# Side-chain changes in a minibinder against Galdieria Pcc1

A tryptophan, set beside a phenylalanine on a largely hydrophobic helical surface, is the most distinctive residue of this site on the transcription factor Pcc1 from Galdieria. All complexes described here are computer models, and the binding outcomes are predicted from them, not measured.

Target sequence: MESESSTWPCYEEHWVPFASPDLALVALKSIQADPELRPNQVKRILSVQDNSLHVQLYAKDERALRMALQSLQQMIYVVQTAITWFSTDYWKTAA

Starting 65-residue minibinder: SSERDRREAFREGREIVAKLKRAGDDPEARRRVIEEARRLLEKYRRRGVPPAVVLLFQVLIELAQ

Predicted structure:
Amino acid sequence: MESESSTWPCYEEHWVPFASPDLALVALKSIQADPELRPNQVKRILSVQDNSLHVQLYAKDERALRMALQSLQQMIYVVQTAITWFSTDYWKTAA
Amino acid sequence: SSERDRREAFREGREIVAKLKRAGDDPEARRRVIEEARRLLEKYRRRGVPPAVVLLFQVLIELAQ
């Protein structure tokens, strides 16, 4: 069952912009391949809207929410780093 | 250490990008580089490095396809 307020009282959402919807989708597919470590404490919902990755985090308590956010931030950093490598190697010019 | 594994993985990841650039639009060459990236992903997964390090190669495979 999808989380209810009483089961998942802690909630955050984030919008992570990318240069294109295709790149946001790369982020979505890559991060979703890594299963949630604590599915009974955290629920993570990812979707793409325009050129942004929309992240919804539900957690049983503030500690679980913060840990999930820290893990997500590390994952986003890696995704953005890899994208930069690809763009820099294949760009002619950025203006 | 975790920092050493991260540095090694990033170095190998940049090499994958460079090899993809050299392969250009050659489908057989690109396939070989993508398979190399998959082998690196499994190497780091078996080593038990932090998931973010393994994620690097998943992202590169997605970008290359």

Binder helix 1 brings Phe10, Arg14, Val17 and Leu20 to the target's aromatic pair, Trp85 and Phe86. Binder helix 3 lies across two helical stretches of the target, Val26 to Ala33 and Gln74 to Phe86. Each variant carries one binder mutation and is compared with its parent, the best design up to that point.

## p.Leu63Phe

The p.Leu63Phe mutation, near the end of helix 3, leaves predicted affinity about the same. Leucine contacts target Val26, Ala82, Ile83 and Phe86; phenylalanine gives up Ala82 and reaches Leu23. This hydrophobic patch appears to accept either side chain, and the parent is kept.

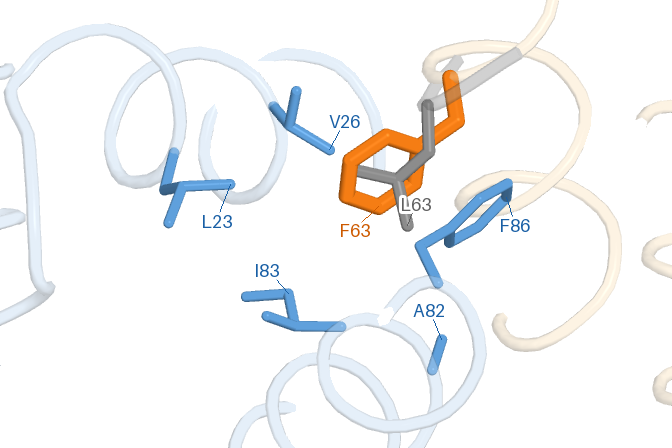
Binder p.Leu63Phe is shown with the old side chain in gray, the new one in orange, and target Leu23, Val26, Ala82, Ile83 and Phe86 in blue. Throughout, dashed lines are the polar contacts of just the one model drawn; the text follows the consensus of the predictions, so the two can differ.

## p.Ala64Gly

With p.Ala64Gly, also in helix 3, the variant is more likely to bind, by the model. Both residues only graze target Phe86, so the contacts do not explain the gain. Removing the methyl group may let the end of the helix adjust more freely. This variant becomes the parent.

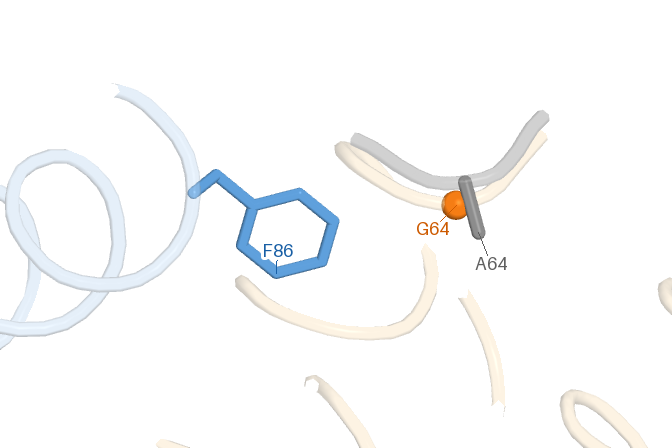
Binder p.Ala64Gly is shown beside target Phe86.

## p.Arg14Ser

In helix 1, p.Arg14Ser makes predicted affinity fall sharply. Serine still touches target Trp85, but the contact is probably not equivalent. Arginine can lay its flat, positively charged guanidinium group against an aromatic ring, which a small hydroxyl cannot imitate. The binder keeps Arg14.

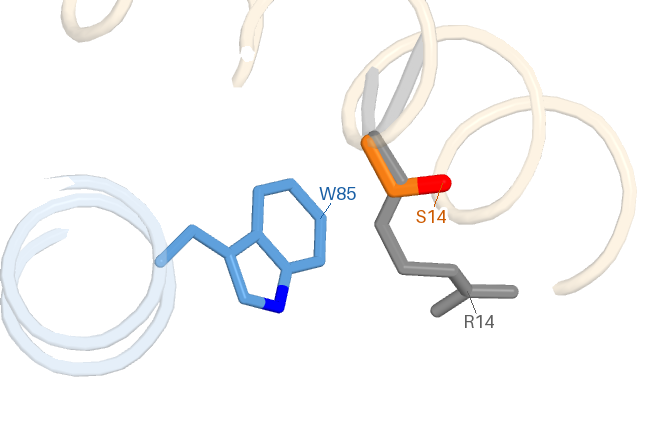
Binder p.Arg14Ser is shown with target Trp85.

## p.Glu62Asp

Shortening an acidic side chain in helix 3 through p.Glu62Asp lowers predicted affinity. Glutamate rests against target Lys29, whereas aspartate leaves it and hydrogen-bonds to target Ser30. The longer acid may be better placed to complement the lysine's positive charge. The parent stands.

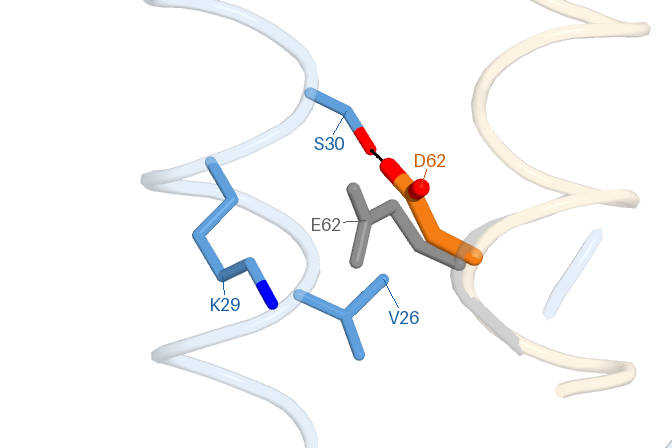
Binder p.Glu62Asp appears with target Val26, Lys29 and Ser30.

## p.Glu62Trp

At the same position, p.Glu62Trp gives a variant that the model finds less likely to bind. Tryptophan preserves the contact with target Lys29 but carries no charge, and binder Gln58 loses touch with target Ala33. Together with the aspartate result, this suggests that both reach and negative charge matter. Glutamate is retained.

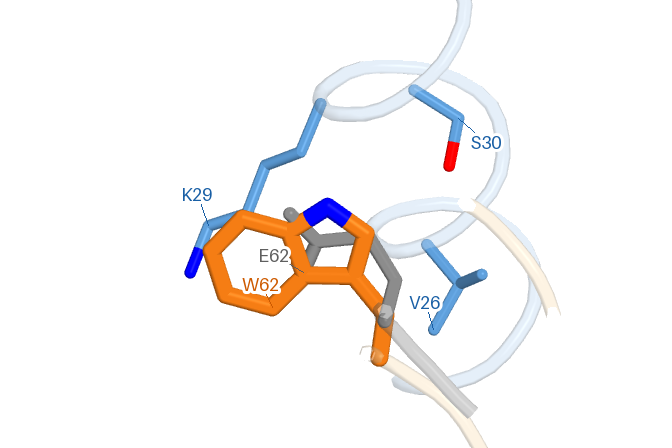
Binder p.Glu62Trp appears with target Val26, Lys29 and Ser30.

## p.Leu55Tyr

When p.Leu55Tyr enters helix 3, predicted affinity falls steeply. Leucine sits against target Ser30, Met75 and Val78. Tyrosine keeps Met75 and Val78 and hydrogen-bonds to target Ser71, but leaves Ser30. Binder Gln58 also parts from target Ser30, and binder Val59 from target Ala82, suggesting that the ring fits poorly. The mutation is dropped.

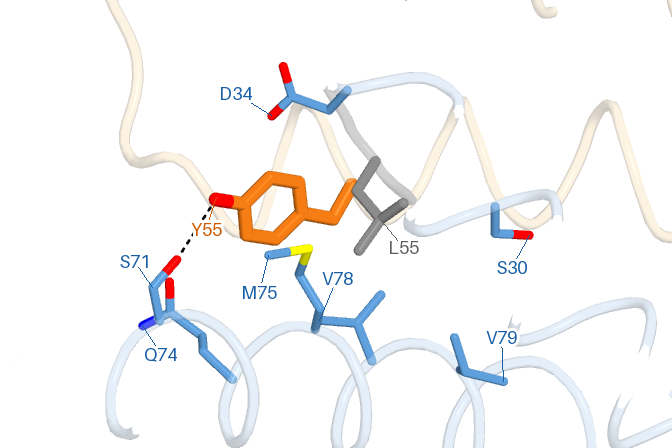
Binder p.Leu55Tyr is drawn among target residues including Ser30, Ser71, Met75 and Val78.

## p.Gln58His

One turn along helix 3, p.Gln58His raises predicted affinity. Histidine maintains glutamine's contacts with target Ser30 and Ala33 and adds a hydrogen bond to Asp34, in a target loop. Binder Arg45, in helix 2, now forms a salt bridge with that aspartate, and binder Pro51 meets target Leu37. The rigid imidazole plausibly holds a hydrogen-bond donor toward the carboxylate, helping the interface extend onto the loop. The new parent carries both His58 and Gly64.

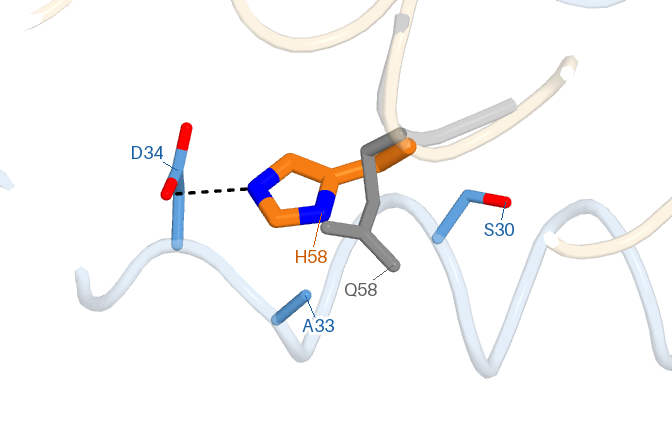
Binder p.Gln58His is shown with target Ser30, Ala33 and Asp34.

## p.Arg14Ala

The helix 1 variant p.Arg14Ala is far less likely to bind, by the model. Arginine lies against target Trp85, while alanine hardly reaches it. A new contact between binder Ala18 and target Trp91 apparently cannot replace what arginine offers the ring. The mutation is not carried forward.

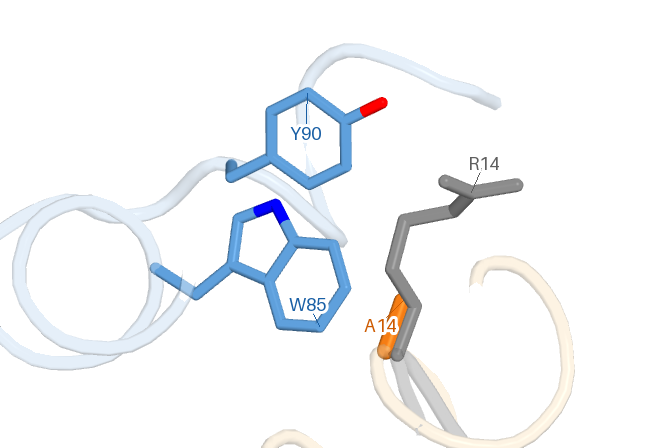
Binder p.Arg14Ala is shown near target Trp85 and Tyr90.

## p.Val17Thr

With p.Val17Thr in helix 1, predicted affinity holds roughly steady. Both residues contact target Trp85 and Phe86. Threonine has nearly the same branched shape as valine, with a hydroxyl replacing one methyl, and that resemblance probably preserves the fit. The parent keeps valine.

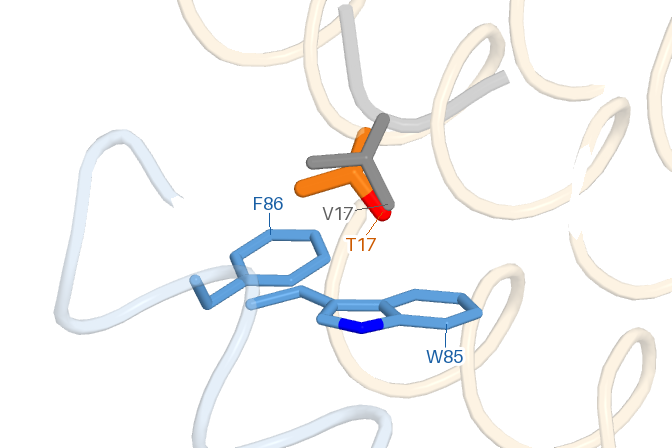
Binder p.Val17Thr is drawn with target Trp85 and Phe86.

## p.Leu56Gln

The p.Leu56Gln mutation in helix 3 brings a large fall in predicted affinity. Leucine spans target Val78 and Trp85, but glutamine only brushes them; its unbranched, polar side chain seems ill suited to this surface. Although binder Leu55 gains target Val79, binder Pro51 and Leu60 lose target Leu37 and Phe86, respectively, and binder His58 loses its bond to target Asp34. Leucine stays.

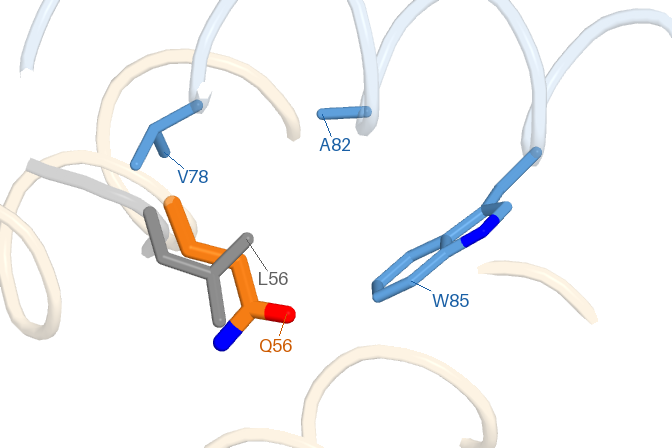
Binder p.Leu56Gln appears with target Val78, Ala82 and Trp85.

## p.Arg30Tyr

Carrying p.Arg30Tyr in helix 2, the variant is about as likely to bind as its parent, by the model. Neither side chain touches the target consistently, which fits the neutral result. Binder Leu60 gains contacts with target Ala82 and Trp85 without evident benefit, and the parent is unchanged.

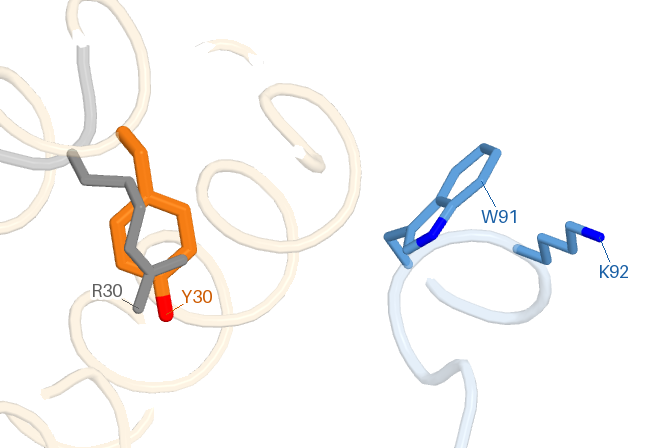
Binder p.Arg30Tyr is drawn with target Trp91 and Lys92.

## p.Leu20Tyr

In helix 1, p.Leu20Tyr leaves predicted affinity much as it is. Tyrosine rests against target Phe86 as leucine does, and finds no new partner. There appears to be room for a ring here but no advantage in it, so leucine remains.

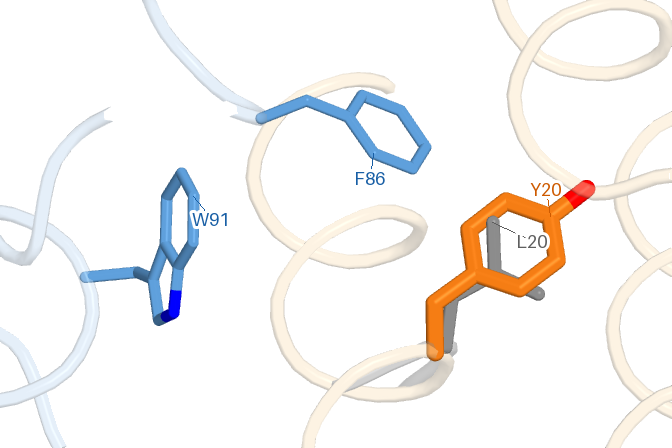
Binder p.Leu20Tyr is shown near target Phe86 and Trp91.

## p.Leu55Tyr in the His58 parent

Applied to the parent carrying His58, p.Leu55Tyr again makes binding much less likely in the model. This time tyrosine retains all of leucine's target partners, Ser30, Ile31, Met75 and Val78, and adds Val79, so the contacts alone do not explain the loss. Both backgrounds suggest that tyrosine's bulk or hydroxyl is hard to accommodate in this largely hydrophobic pocket. Leucine is kept.

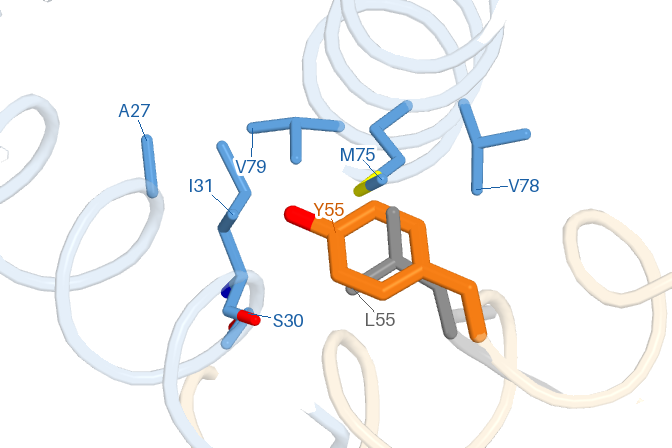
Binder p.Leu55Tyr is drawn among target Ala27, Ser30, Ile31, Met75, Val78 and Val79.

## p.Lys21Tyr

The helix 1 mutation p.Lys21Tyr leaves predicted affinity essentially level. Lysine hydrogen-bonds to the backbone of target Trp85 and leans on Trp91 in a target loop. Tyrosine also lies against Trp91 and moves the hydrogen bond to that residue's backbone. The exchange looks even, and it is not adopted.

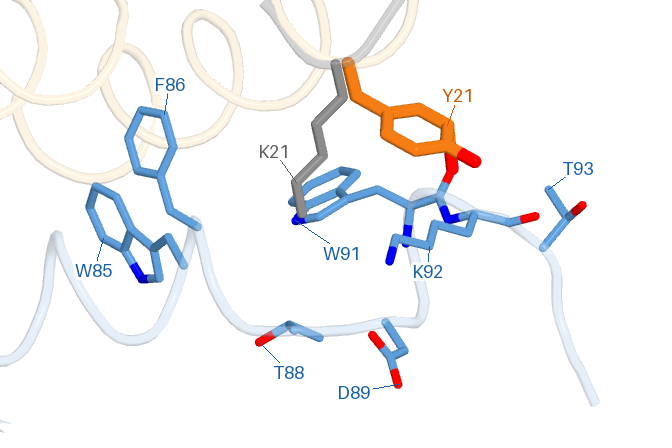
Binder p.Lys21Tyr appears with target residues including Trp85, Phe86 and Trp91.

## p.Leu56Met

With p.Leu56Met in helix 3, predicted affinity falls a long way. Methionine loses leucine's contact with target Trp85 and scarcely reaches target Val78. Binder Leu55 gains target Val79, but the links from binder Arg45 and His58 to target Asp34, and from binder Pro51 to target Leu37, disappear. Since nonpolar methionine, like glutamine, fares poorly, leucine's branched shape probably matters beyond its hydrophobicity. The parent is retained.

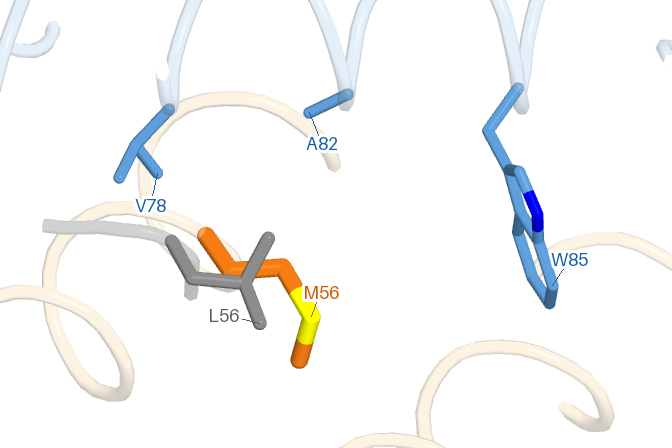
Binder p.Leu56Met is shown with target Val78, Ala82 and Trp85.

## p.Lys21Arg

With p.Lys21Arg in helix 1, the modeled likelihood of binding is much the same. Arginine trades lysine's contacts with target Trp85 and Trp91 for target Asp89 and Thr93, forming a salt bridge with the aspartate. Salt bridges open to water often add little net stability, which may apply here. Lysine stays.

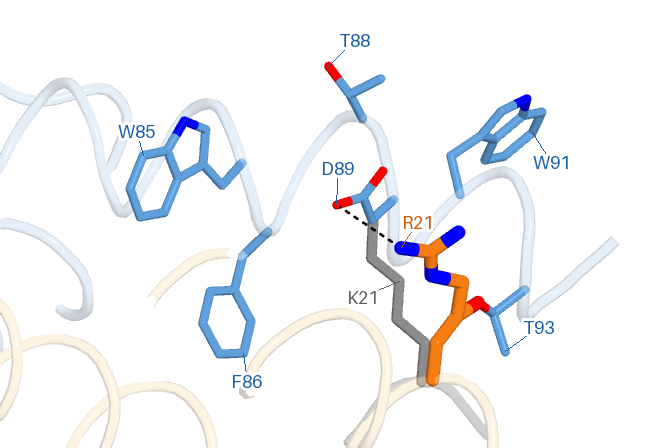
Binder p.Lys21Arg appears with target residues including Trp85, Asp89, Trp91 and Thr93.

## p.Val54Asp

Introducing p.Val54Asp into helix 3 causes predicted affinity to fall. Valine only skims target Asp34, and the new aspartate finds no lasting partner. Binder Arg45 loses its salt bridge to Asp34, and binder Pro51 and Leu55 lose target Leu37 and Ile31, respectively. Repulsion between the two acids is a plausible cause. New contacts from binder Lys21 and Leu60 seem not to compensate, and the variant is set aside.

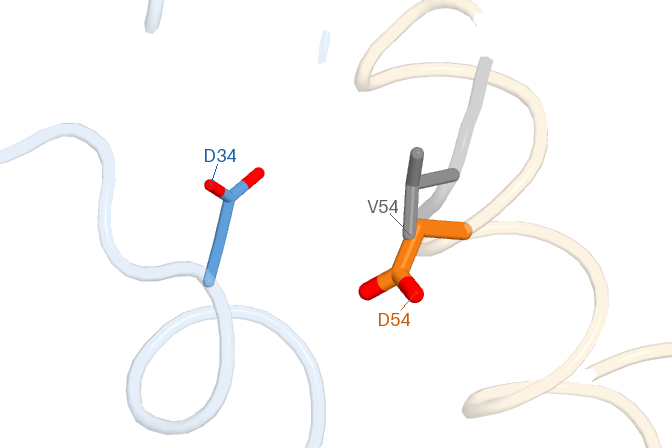
Binder p.Val54Asp is shown with target Asp34.

## p.Val59Tyr

The helix 3 variant p.Val59Tyr is much less likely to bind, by the model. Valine fits against target Val79 and Ala82, and tyrosine additionally reaches Val26, Ser30 and Ile83. Binder Phe10, Lys21 and Ala52 find new partners, but Lys21 loses target Trp91, binder Leu55 loses target Val78, and binder His58 loses its bond to target Asp34. The ring probably overfills the space, displacing the binder even as it touches more of the target. The parent stands.

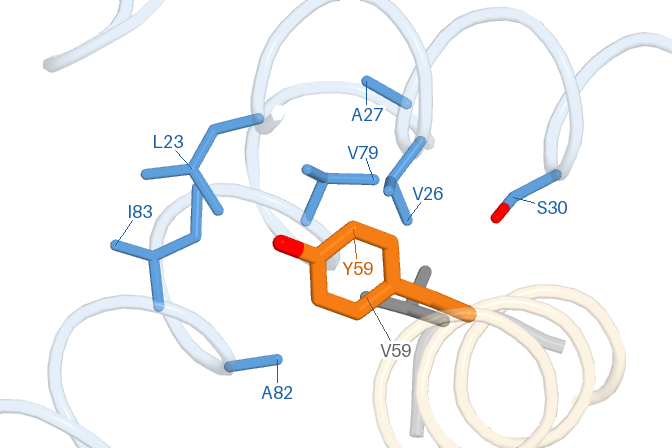
Binder p.Val59Tyr is drawn among target residues including Val26, Ser30, Val79, Ala82 and Ile83.

## p.Arg14Met

In helix 1, p.Arg14Met produces a steep fall in predicted affinity. Methionine contacts target Trp85 as arginine does, yet binder Arg45 and His58 lose their bonds to target Asp34, and binder Pro51 leaves target Leu37. A long side chain thus appears insufficient. Serine, alanine and methionine all lack the guanidinium group, so a cation–π attraction between arginine and the tryptophan is a reasonable inference, though the contacts do not establish it. Arginine is kept.

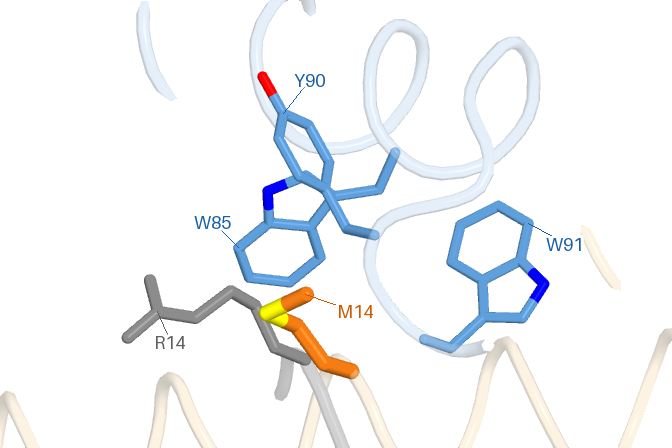
Binder p.Arg14Met is shown with target Trp85, Tyr90 and Trp91.

## The final design and the target's preferences

The best design combines p.Gln58His and p.Ala64Gly. By the model, it is far more likely to bind than the starting design, and its interface is predicted with confidence.

Final sequence: SSERDRREAFREGREIVAKLKRAGDDPEARRRVIEEARRLLEKYRRRGVPPAVVLLFHVLIELGQ

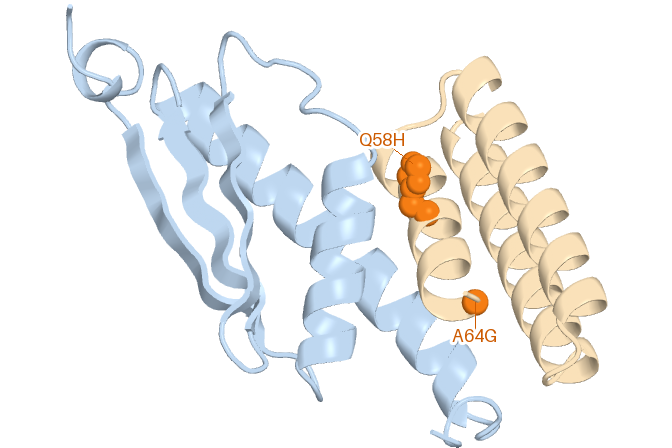
The final complex shows the target in pale blue and the binder in pale orange, with orange spheres marking p.Gln58His and p.Ala64Gly.

The predictions favor a closely fitted aliphatic core on binder helix 3: Leu55 against target Ile31, Met75 and Val78, Leu56 across target Val78 and Trp85, and Val59 against target Val79 and Ala82. On helix 1, they favor Arg14 against target Trp85 over every replacement tried.

Around this core, the model prefers binder His58 bonded to target Asp34, accompanied by a salt bridge from binder Arg45, and the long acid of binder Glu62 beside target Lys29. It also prefers glycine to alanine at binder position 64, for unclear reasons. Binder positions 17, 20, 21 and 63 touch the target but tolerate the alternatives tested.

The predictions argue against tyrosine at binder positions 55 and 59, unbranched glutamine or methionine at 56, aspartate or tryptophan at 62, and aspartate at 54, near target Asp34. On this surface, they favor matching shape and charge over simply adding contacts.